# Substitutions in a helical minibinder against coenzyme PQQ synthesis protein D

The starting design was a helical minibinder of 63 residues, modelled with its first two helices lying against strands and loops of coenzyme PQQ synthesis protein D from Pseudomonadota.

Target sequence: MEPDRQLQTSDVVELNPNFHFRWEEPQQANVLLYPEGIVKLNETAAAILEACTGGQSIAVGVAELAERYGKADLTADALKFLEVAHAKGWIRIKS

Starting design: SLRDAAFDANYRLMLLFRRGGSDEDRAEFRELQRLFRRALQSGDYEEVYRRFVELEARVRAAQ

Backbone model:
């Protein structure tokens, strides 16, 4: 049986097609648009989503994010957020 | 892309209906949102985008 599993850094995730990620100038924030509404993202959440939904594994995305922002260890923080995003249906594991 | 255009049109309609709109137009918008959810599954956005744009023009003309 395959229970609803935790994400692993080897996973490749993508934005759920139901969501459109973009900058929303009046809100001064990145957002996820969906048919019934809008999700406002803080700066950290947006950065993790951008880095980790580009077709490479979570591990690669986190490493690139960490290098870009001068951070040594983002894996736990990124996985914690990505698990929330997965539970909310914002991202899906790519088969 | 037509997908991105459909998301943008849907969002513009949500903003327009904050300013007002007839019950008939709001009902059509709800139906188009259902079609949009189906388009997101099928990948075929032409019909819903066209109808979003037509509804947007009608709502703007009434305001």
């Amino acid at each position: 049986m395959e229970p609803d599993r935790q994400l692993q850094t080897s996973d490749v995730v993508e934005l759920n097609p139901n969501f459109h990620f973009r900058w929303e100038e009046p809100q001064q924030a990145n957002v996820l648009l969906y048919p019934e509404g809008i999700v406002k993202l803080n700066e950290t959440a947006a950065a993790i989503l951008e880095a980790c939904t580009g077709g490479q594994s979570i591990a690669v995305g986190v490493a690139e994010l960490a290098e870009r922002y001068g951070k040594a260890d983002l894996t736990a923080d990124a996985l914690k957020f990505l698990e929330v995003a997965h539970a909310k249906g914002w991202i899906r594991i790519k088969s | 892309s037509l997908r991105d255009a459909a998301f943008d049109a849907n969002y513009r309609l949500m903003l327009l209906f904050r300013r007002g709109g007839s019950d008939e137009d709001r009902a059509e918008f709800r139906e188009l949102q259902r079609l949009f959810r189906r388009a997101l599954q099928s990948g075929d956005y032409e019909e819903v985008y066209r109808r979003f744009v037509e509804l947007e023009a009608r709502v703007r003309a009434a305001q």

Every structure here was predicted, and every verdict on binding was computed from those structures rather than measured.

Helix 1 ran across the target's strands. Its Arg3 hydrogen-bonded to the backbone of target Pro17 and Phe19, Asp4 leaned on target His20, and Phe7 lay among target Asn18, Phe19, His20, Leu33 and Tyr34. Further along, Asp8 formed a salt bridge with target Arg22, Asn10 hydrogen-bonded to the backbone of target Pro35, Tyr11 covered target Glu24, Leu33 and Ile38, and Met14 rested on target Gly37.

From helix 2, binder Gln33, Phe36, Arg37 and Leu40 gathered around target Pro35. Gln33 hydrogen-bonded to its backbone, while Arg37 also paired with target Glu36 and Leu40 reached target Asn18. Each candidate was made from the best design so far, called the template.

## Candidate 1

Arg3Met, Phe7Asn and Phe36Gln together were predicted to impair binding severely. The binder could not be placed reliably, leaving only the old contacts to reason from. Methionine cannot donate arginine's hydrogen bonds to the target backbone, and the two amides were probably poor replacements for rings lying against target Leu33 and Pro35.

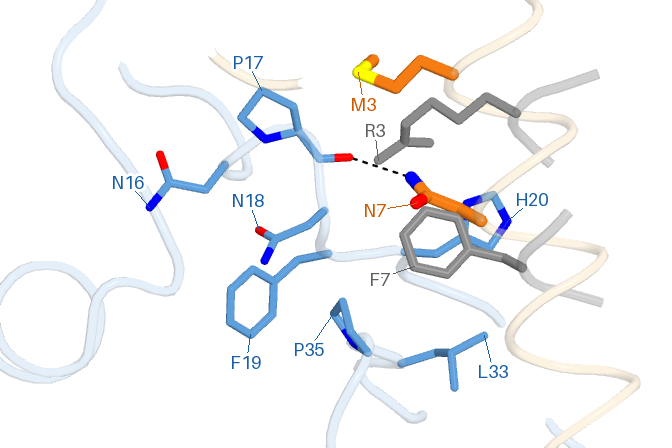
Phe7Asn and Arg3Met near target Pro17, Phe19, His20 and Leu33, with old side chains in gray, new ones in orange and target residues in blue. Throughout, dashed lines are the polar contacts of just the one model drawn; some don't hold up in repeat predictions, and the text doesn't count them.

## Candidate 2

With Arg3Tyr, Phe7Tyr and Met14Tyr, the design came out far behind in the prediction. No dependable arrangement of the complex emerged. Position 7 stayed aromatic, but its new hydroxyl may have been hard to accommodate against the target's strands. Losing the hydrogen bonds of binder Arg3, or setting a ring over target Gly37, could also have contributed.

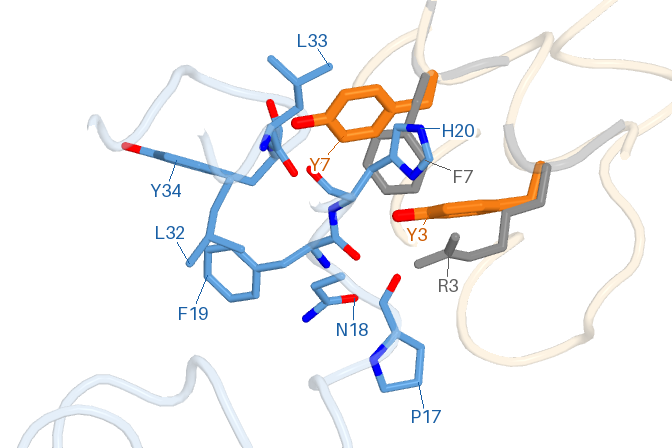
Phe7Tyr and Arg3Tyr, laid onto the template's pose, beside target Pro17, Phe19, His20, Leu33 and Tyr34.

## Candidate 3

The combination of Asp4Asn, Phe36Trp and Arg37Tyr greatly underperformed in silico. Its position on the target was uncertain. Tyrosine could not reproduce the salt bridge from binder Arg37 to target Glu36, and tryptophan may have crowded target Pro35. Neither effect could be separated from the loss of charge beside target His20.

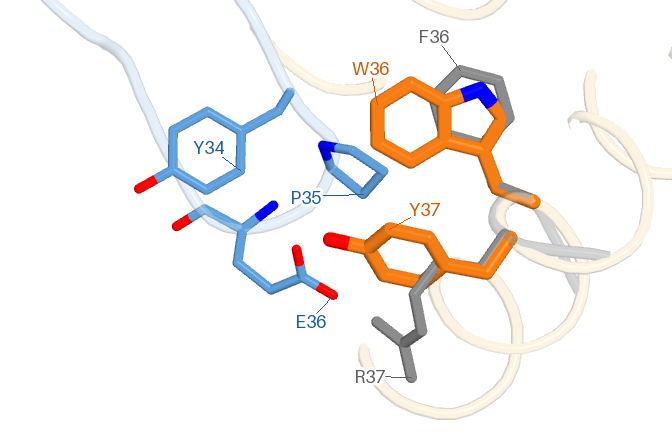
Arg37Tyr and Phe36Trp, superimposed on the template's pose, with target Tyr34, Pro35 and Glu36.

## Candidate 4

A design carrying Arg3Ser and Leu40Phe was predicted to bind far more weakly. Binder Ser3 made no lasting contact where arginine had held the backbone of target Pro17 and Phe19. Binder Phe40 kept leucine's contacts with target Asn18 and Pro35 and added Pro17. Serine's short reach was a plausible cause, although the larger ring may have carried its own cost.

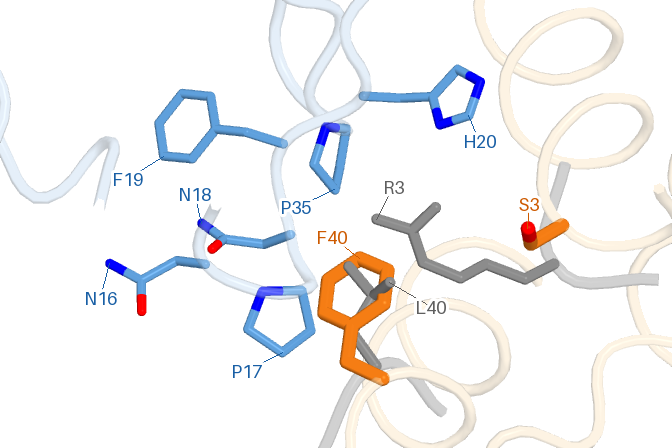
Leu40Phe and Arg3Ser alongside target Pro17, Asn18, Phe19 and Pro35.

## Candidate 5

On its own, Leu40Gln was predicted to be highly damaging. Leucine had lain against target Asn18 and Pro35, touching both loops, and with glutamine the binder had no well-defined placement. A long, flexible amide may have suited this spot poorly, since it gives up water on binding and needs a hydrogen-bond partner in return.

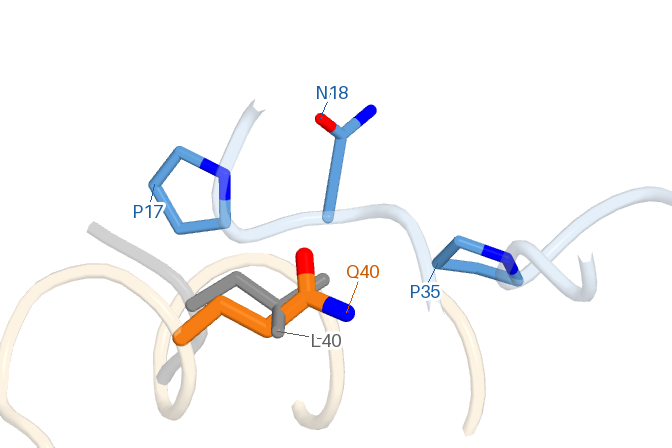
Leu40Gln next to target Pro17, Asn18 and Pro35.

## Candidate 6

Asp8Glu, Met14Ile and Leu35Ala came out ahead in the prediction, and all were carried into a new template. Binder Glu8 kept the salt bridge to target Arg22, Ile14 still covered target Gly37, and position 35 remained outside the interface.

Elsewhere, binder Gln33 settled against target Pro35, and binder Arg37 and Gln41 met target Asn18. Packing was lost between binder Asp4 and target His20, and between binder Phe7 and target Phe19. Glutamate's extra reach may have eased the salt bridge, and alanine favors helices, but no substitution could be credited alone.

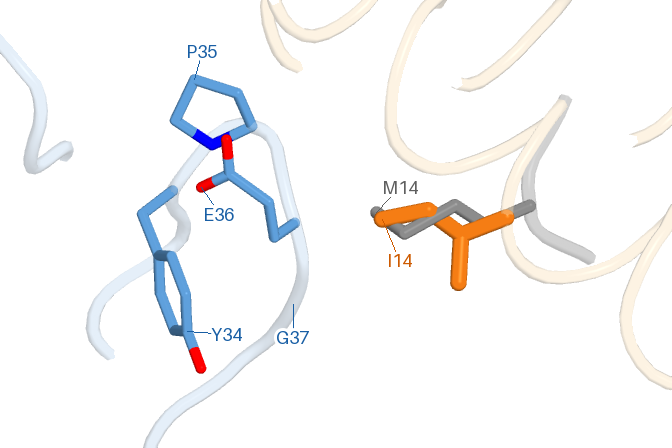
Met14Ile beside target Tyr34, Pro35, Glu36 and Gly37.

## Candidate 7

Pairing Arg3Glu with Leu40Met was predicted to weaken binding sharply. In the template, binder Arg3 had engaged target His20 as well as the backbone of Pro17 and Phe19, while binder Leu40 touched target Pro17, Asn18 and Pro35. The new contacts could not be assigned. Glutamate cannot donate hydrogen bonds to backbone carbonyls, a likely liability, while methionine's part remained unknown.

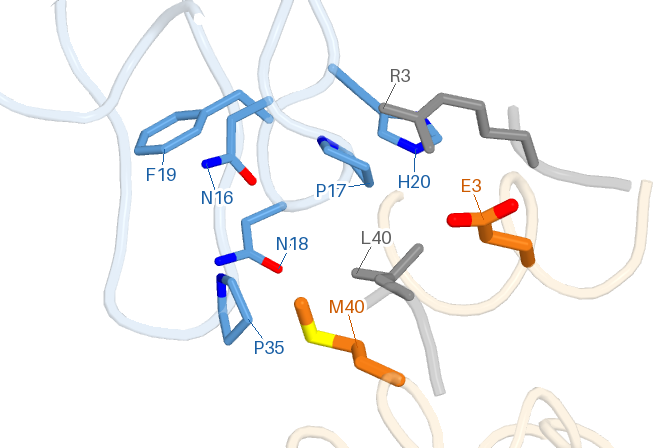
Arg3Glu and Leu40Met with target Pro17, Asn18, Phe19, His20 and Pro35.

## Candidate 8

Arg3Gln, Asp4Lys and Gln33Met left the design far behind the template in the prediction. The modelled complex was too uncertain to read. Each old side chain had made hydrogen bonds: binder Arg3 and Asp4 around target His20, and binder Gln33 to the backbone of target Pro35. A shorter donor, a reversed charge and a nonpolar replacement could each have disturbed them.

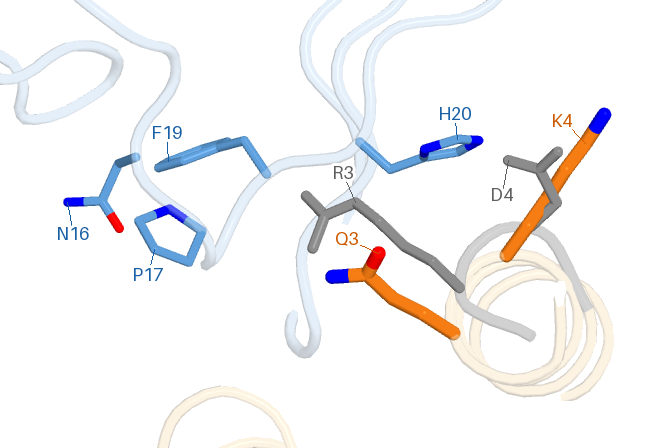
Arg3Gln and Asp4Lys near target Asn16, Pro17, Phe19 and His20.

## Candidate 9

Together, Gln41Arg and Val53Ile were predicted to improve binding, and both entered the template. Binder Arg41 gave up glutamine's contact with target Asn18, and position 53, in helix 3, stayed clear of the target.

Binder Asp4 traded its hydrogen bond to target His20 for packing, Phe7 regained target Phe19, and Glu8 lay against target Arg22, while binder Arg37 left target Asn18. The benefit may therefore have been indirect, through a small change in how helix 1 sat.

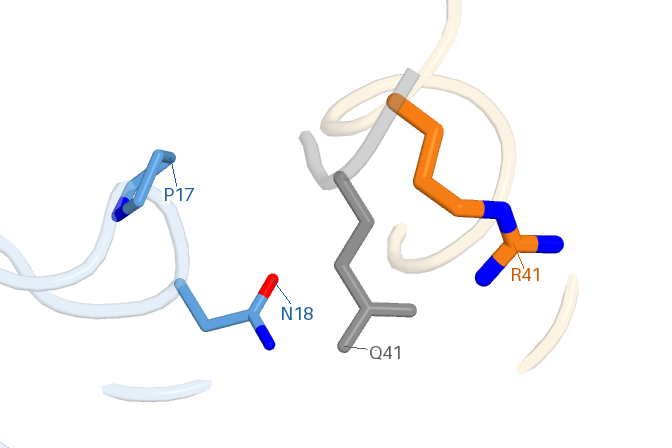
Gln41Arg with target Pro17 and Asn18.

## Candidate 10

The single substitution Phe52Met outperformed the template in silico and was carried forward. Neither side chain at this helix 3 position engaged the target consistently, so the contacts did not explain the gain. Flexible methionine may have let the binder's helices fit together more comfortably.

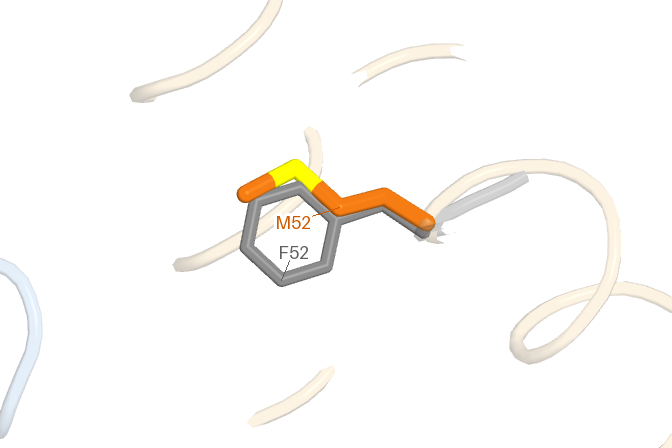
Phe52Met, with no target residue close enough to be drawn.

## Candidate 11

With Asn10Leu, the design was predicted to bind more weakly. Leucine touched target Leu33 and Pro35 but could not keep asparagine's hydrogen bond to the Pro35 backbone. Binder Phe7 also lost target Asn18. In exchange, binder Tyr11 reached target Arg22, binder Ile14 reached target Ile38, and binder Arg18 formed a salt bridge with target Glu24. One well-placed hydrogen bond seemed to be worth more than these additions.

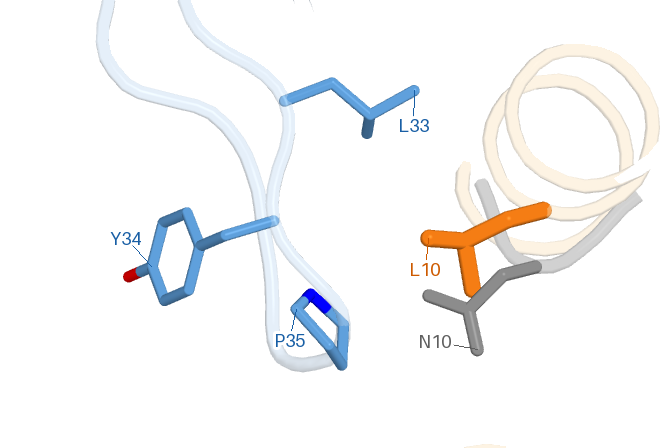
Asn10Leu against target Leu33, Tyr34 and Pro35.

## Candidate 12

Ile14Phe and Ala57Arg were predicted to be tolerated, finishing about level with the template, which was retained. Binder Phe14 kept the contact with target Gly37 and extended to Ile38, while binder position 57 stayed out of the interface. Glycine's lack of a side chain apparently left room for a ring, but the pair brought no net benefit.

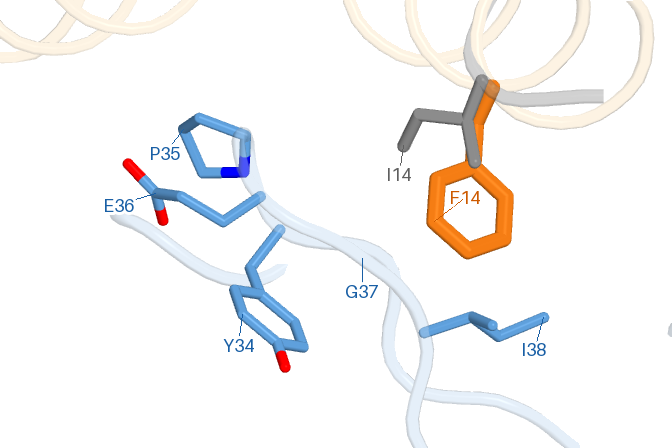
Ile14Phe near target Pro35, Glu36, Gly37 and Ile38.

## Candidate 13

Introducing Arg3Leu, Asp4Asn and Phe36Tyr was predicted to be very damaging. The binder found no trustworthy position. Two of the substitutions were chemically modest, removing a charge beside target His20 and adding a hydroxyl near target Pro35. Leucine's inability to hydrogen-bond to the backbone of target Pro17 and Phe19 made it the leading suspect, though it was not tested alone.

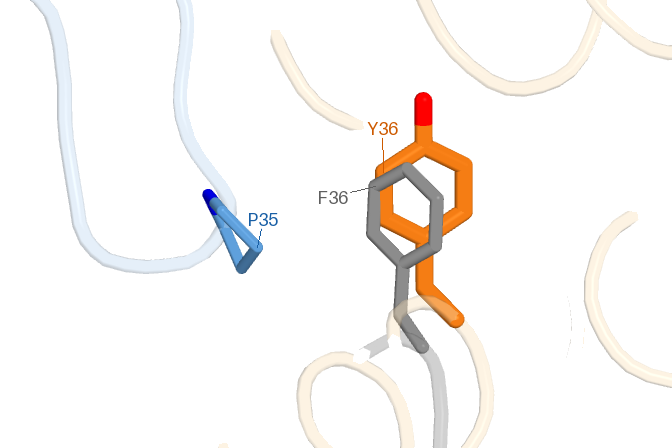
Phe36Tyr beside target Pro35.

## Candidate 14

Tyr11Trp alone underperformed by a wide margin in silico. In the template, the tyrosine had hydrogen-bonded to target Glu24 while lying against Glu24, Leu33 and Ile38. Tryptophan kept target Leu33 and Ile38 and reached Gly37, but lost Glu24 entirely. Binder Ile14 also came off target Gly37, and binder Gln33 lost its packing against target Pro35. Both the missing hydroxyl and the extra bulk probably mattered.

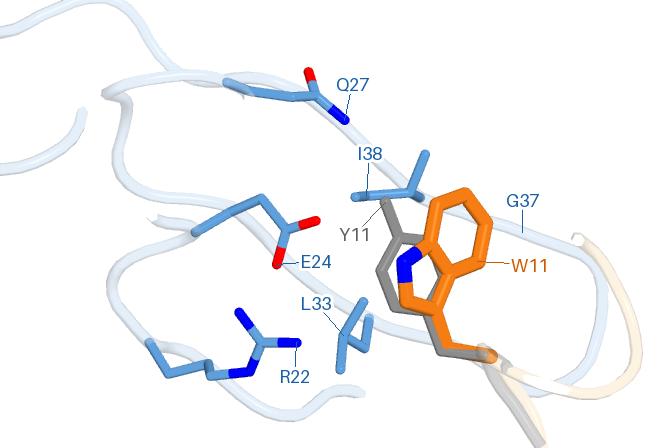
Tyr11Trp among target Arg22, Glu24, Leu33, Gly37 and Ile38.

## Candidate 15

Combining Tyr11Trp with Arg37Tyr was predicted to impair binding heavily. This time the complex had no reliable geometry. The tryptophan had already been costly alone, so the result said little about binder Arg37, although replacing it removed the charge that paired with target Glu36.

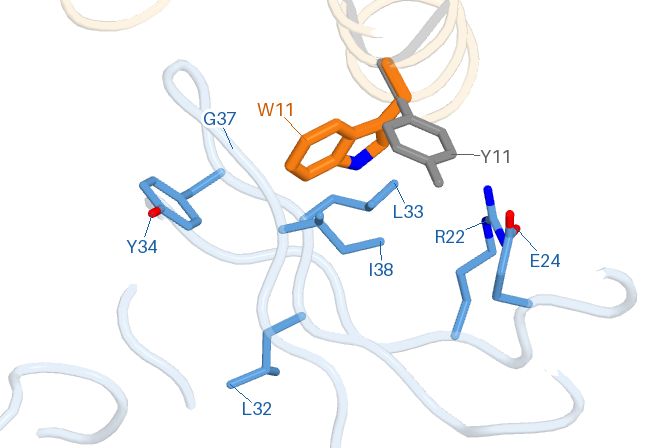
Tyr11Trp, overlaid on the template's pose, with target Glu24, Leu33, Gly37 and Ile38.

## Candidate 16

The design bearing Arg3Leu, Tyr11Gln and Gln33Asn fell far behind in the prediction. Its contacts could not be established. Glutamine at binder position 11 remained polar but offered no ring to target Leu33 and Ile38, and binder Asn33 may have been too short to reach the backbone of target Pro35. The hydrogen-bonding group of binder Arg3 was also gone.

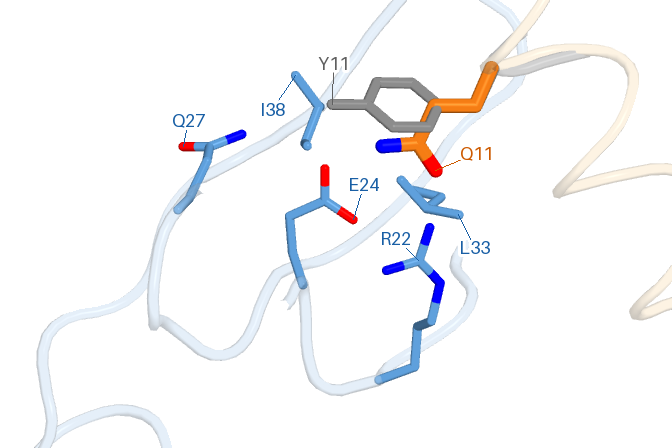
Tyr11Gln, placed on the template's pose, near target Arg22, Glu24, Leu33 and Ile38.

## Candidate 17

Leu40Ser left predicted binding essentially unchanged, and the template kept its leucine. Serine held on to target Asn18 and exchanged Pro35 for Pro17, while binder Arg3 gained a hydrogen bond to target His20. Position 40 evidently did not have to be hydrophobic here. A small polar group may have fitted where the longer glutamine did not, although the two were tried on different templates.

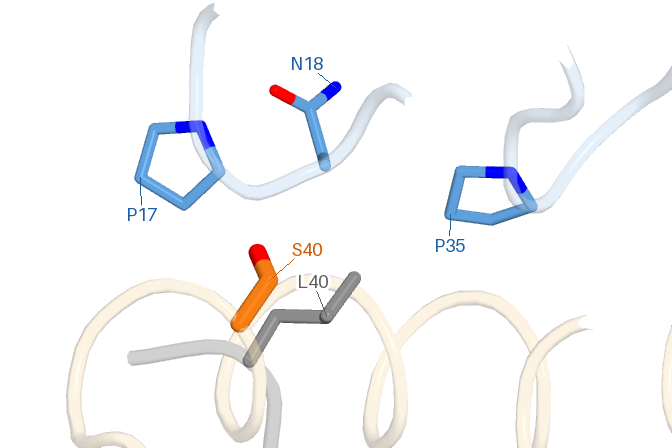
Leu40Ser alongside target Pro17, Asn18 and Pro35.

## Candidate 18

With Arg3Ile, Phe7Asp and Tyr11Leu, the design was predicted to bind much more weakly. No clear binding mode remained. Helix 1 had lost its donors to the backbone of target Pro17 and Phe19 and to target Glu24, along with both rings over target Leu33. Burying aspartate's charge in place of phenylalanine was probably unfavorable too.

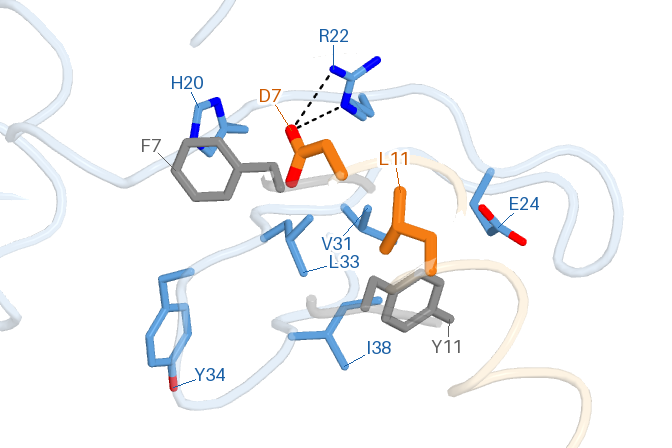
Phe7Asp and Tyr11Leu with target His20, Arg22, Glu24, Leu33 and Ile38.

## Candidate 19

Glu8Asp, Met52Phe and Ile53Val, each restoring a starting residue, substantially underperformed in silico. Binder Asp8 kept the salt bridge to target Arg22 but lost glutamate's packing against it, and binder positions 52 and 53 still lay outside the interface. The result agreed with the earlier gain from Phe52Met, but did not show how the loss was shared among the three.

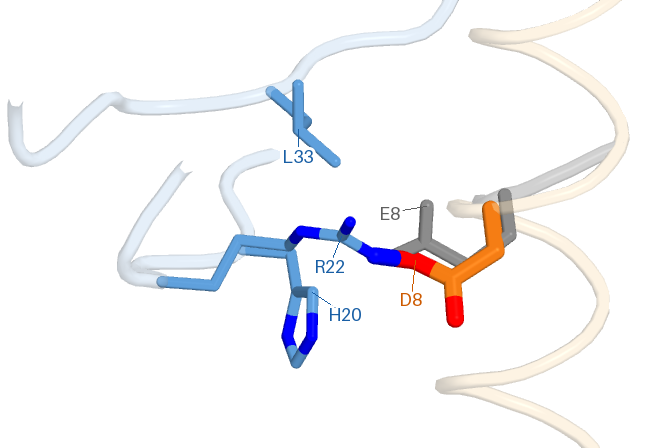
Glu8Asp beside target His20, Arg22 and Leu33.

## The final design

The best design was candidate 10, which came out far ahead of the start in the prediction. It carried Asp8Glu, Met14Ile, Leu35Ala, Gln41Arg, Phe52Met and Val53Ile.

Final sequence: SLRDAAFEANYRLILLFRRGGSDEDRAEFRELQRAFRRALRSGDYEEVYRRMIELEARVRAAQ

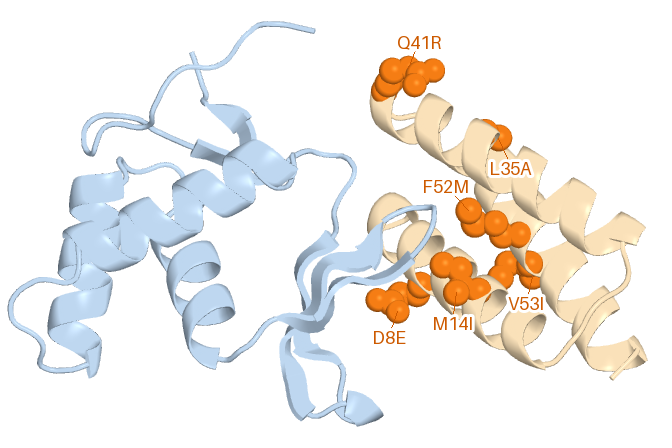
The whole final complex, with the target in pale blue, the binder in pale orange and side chains that differ from the start as orange spheres.

## What this target wants from a binder

The predictions favored aromatic rings over the target's strands, flanked by polar groups that reached its backbone and charged side chains. The clearest evidence was for binder Tyr11, covering target Leu33 and Ile38 while hydrogen-bonding to Glu24, and for binder Asn10, holding the backbone of target Pro35. Binder Arg3, at the backbone of target Pro17 and Phe19, and binder Phe7, against target His20 and Leu33, also appeared important. Every candidate replacing either fell far behind, though always with other substitutions present.

The best designs placed binder Glu8 against target Arg22, kept binder Asp4 beside target His20, and surrounded target Pro35 and Glu36 with an amide, a ring and a positive charge at binder positions 33, 36 and 37. None of these was tested singly. Binder position 14 accepted several hydrophobic side chains, and position 40 accepted leucine or serine.

The predictions argued against tryptophan at binder position 11, glutamine at 40, and trading hydrogen bonds to the target backbone for nonpolar contact. They favored preserving the chemistry of the interface while making conservative changes within it and adjusting residues outside it, most clearly with methionine at binder position 52.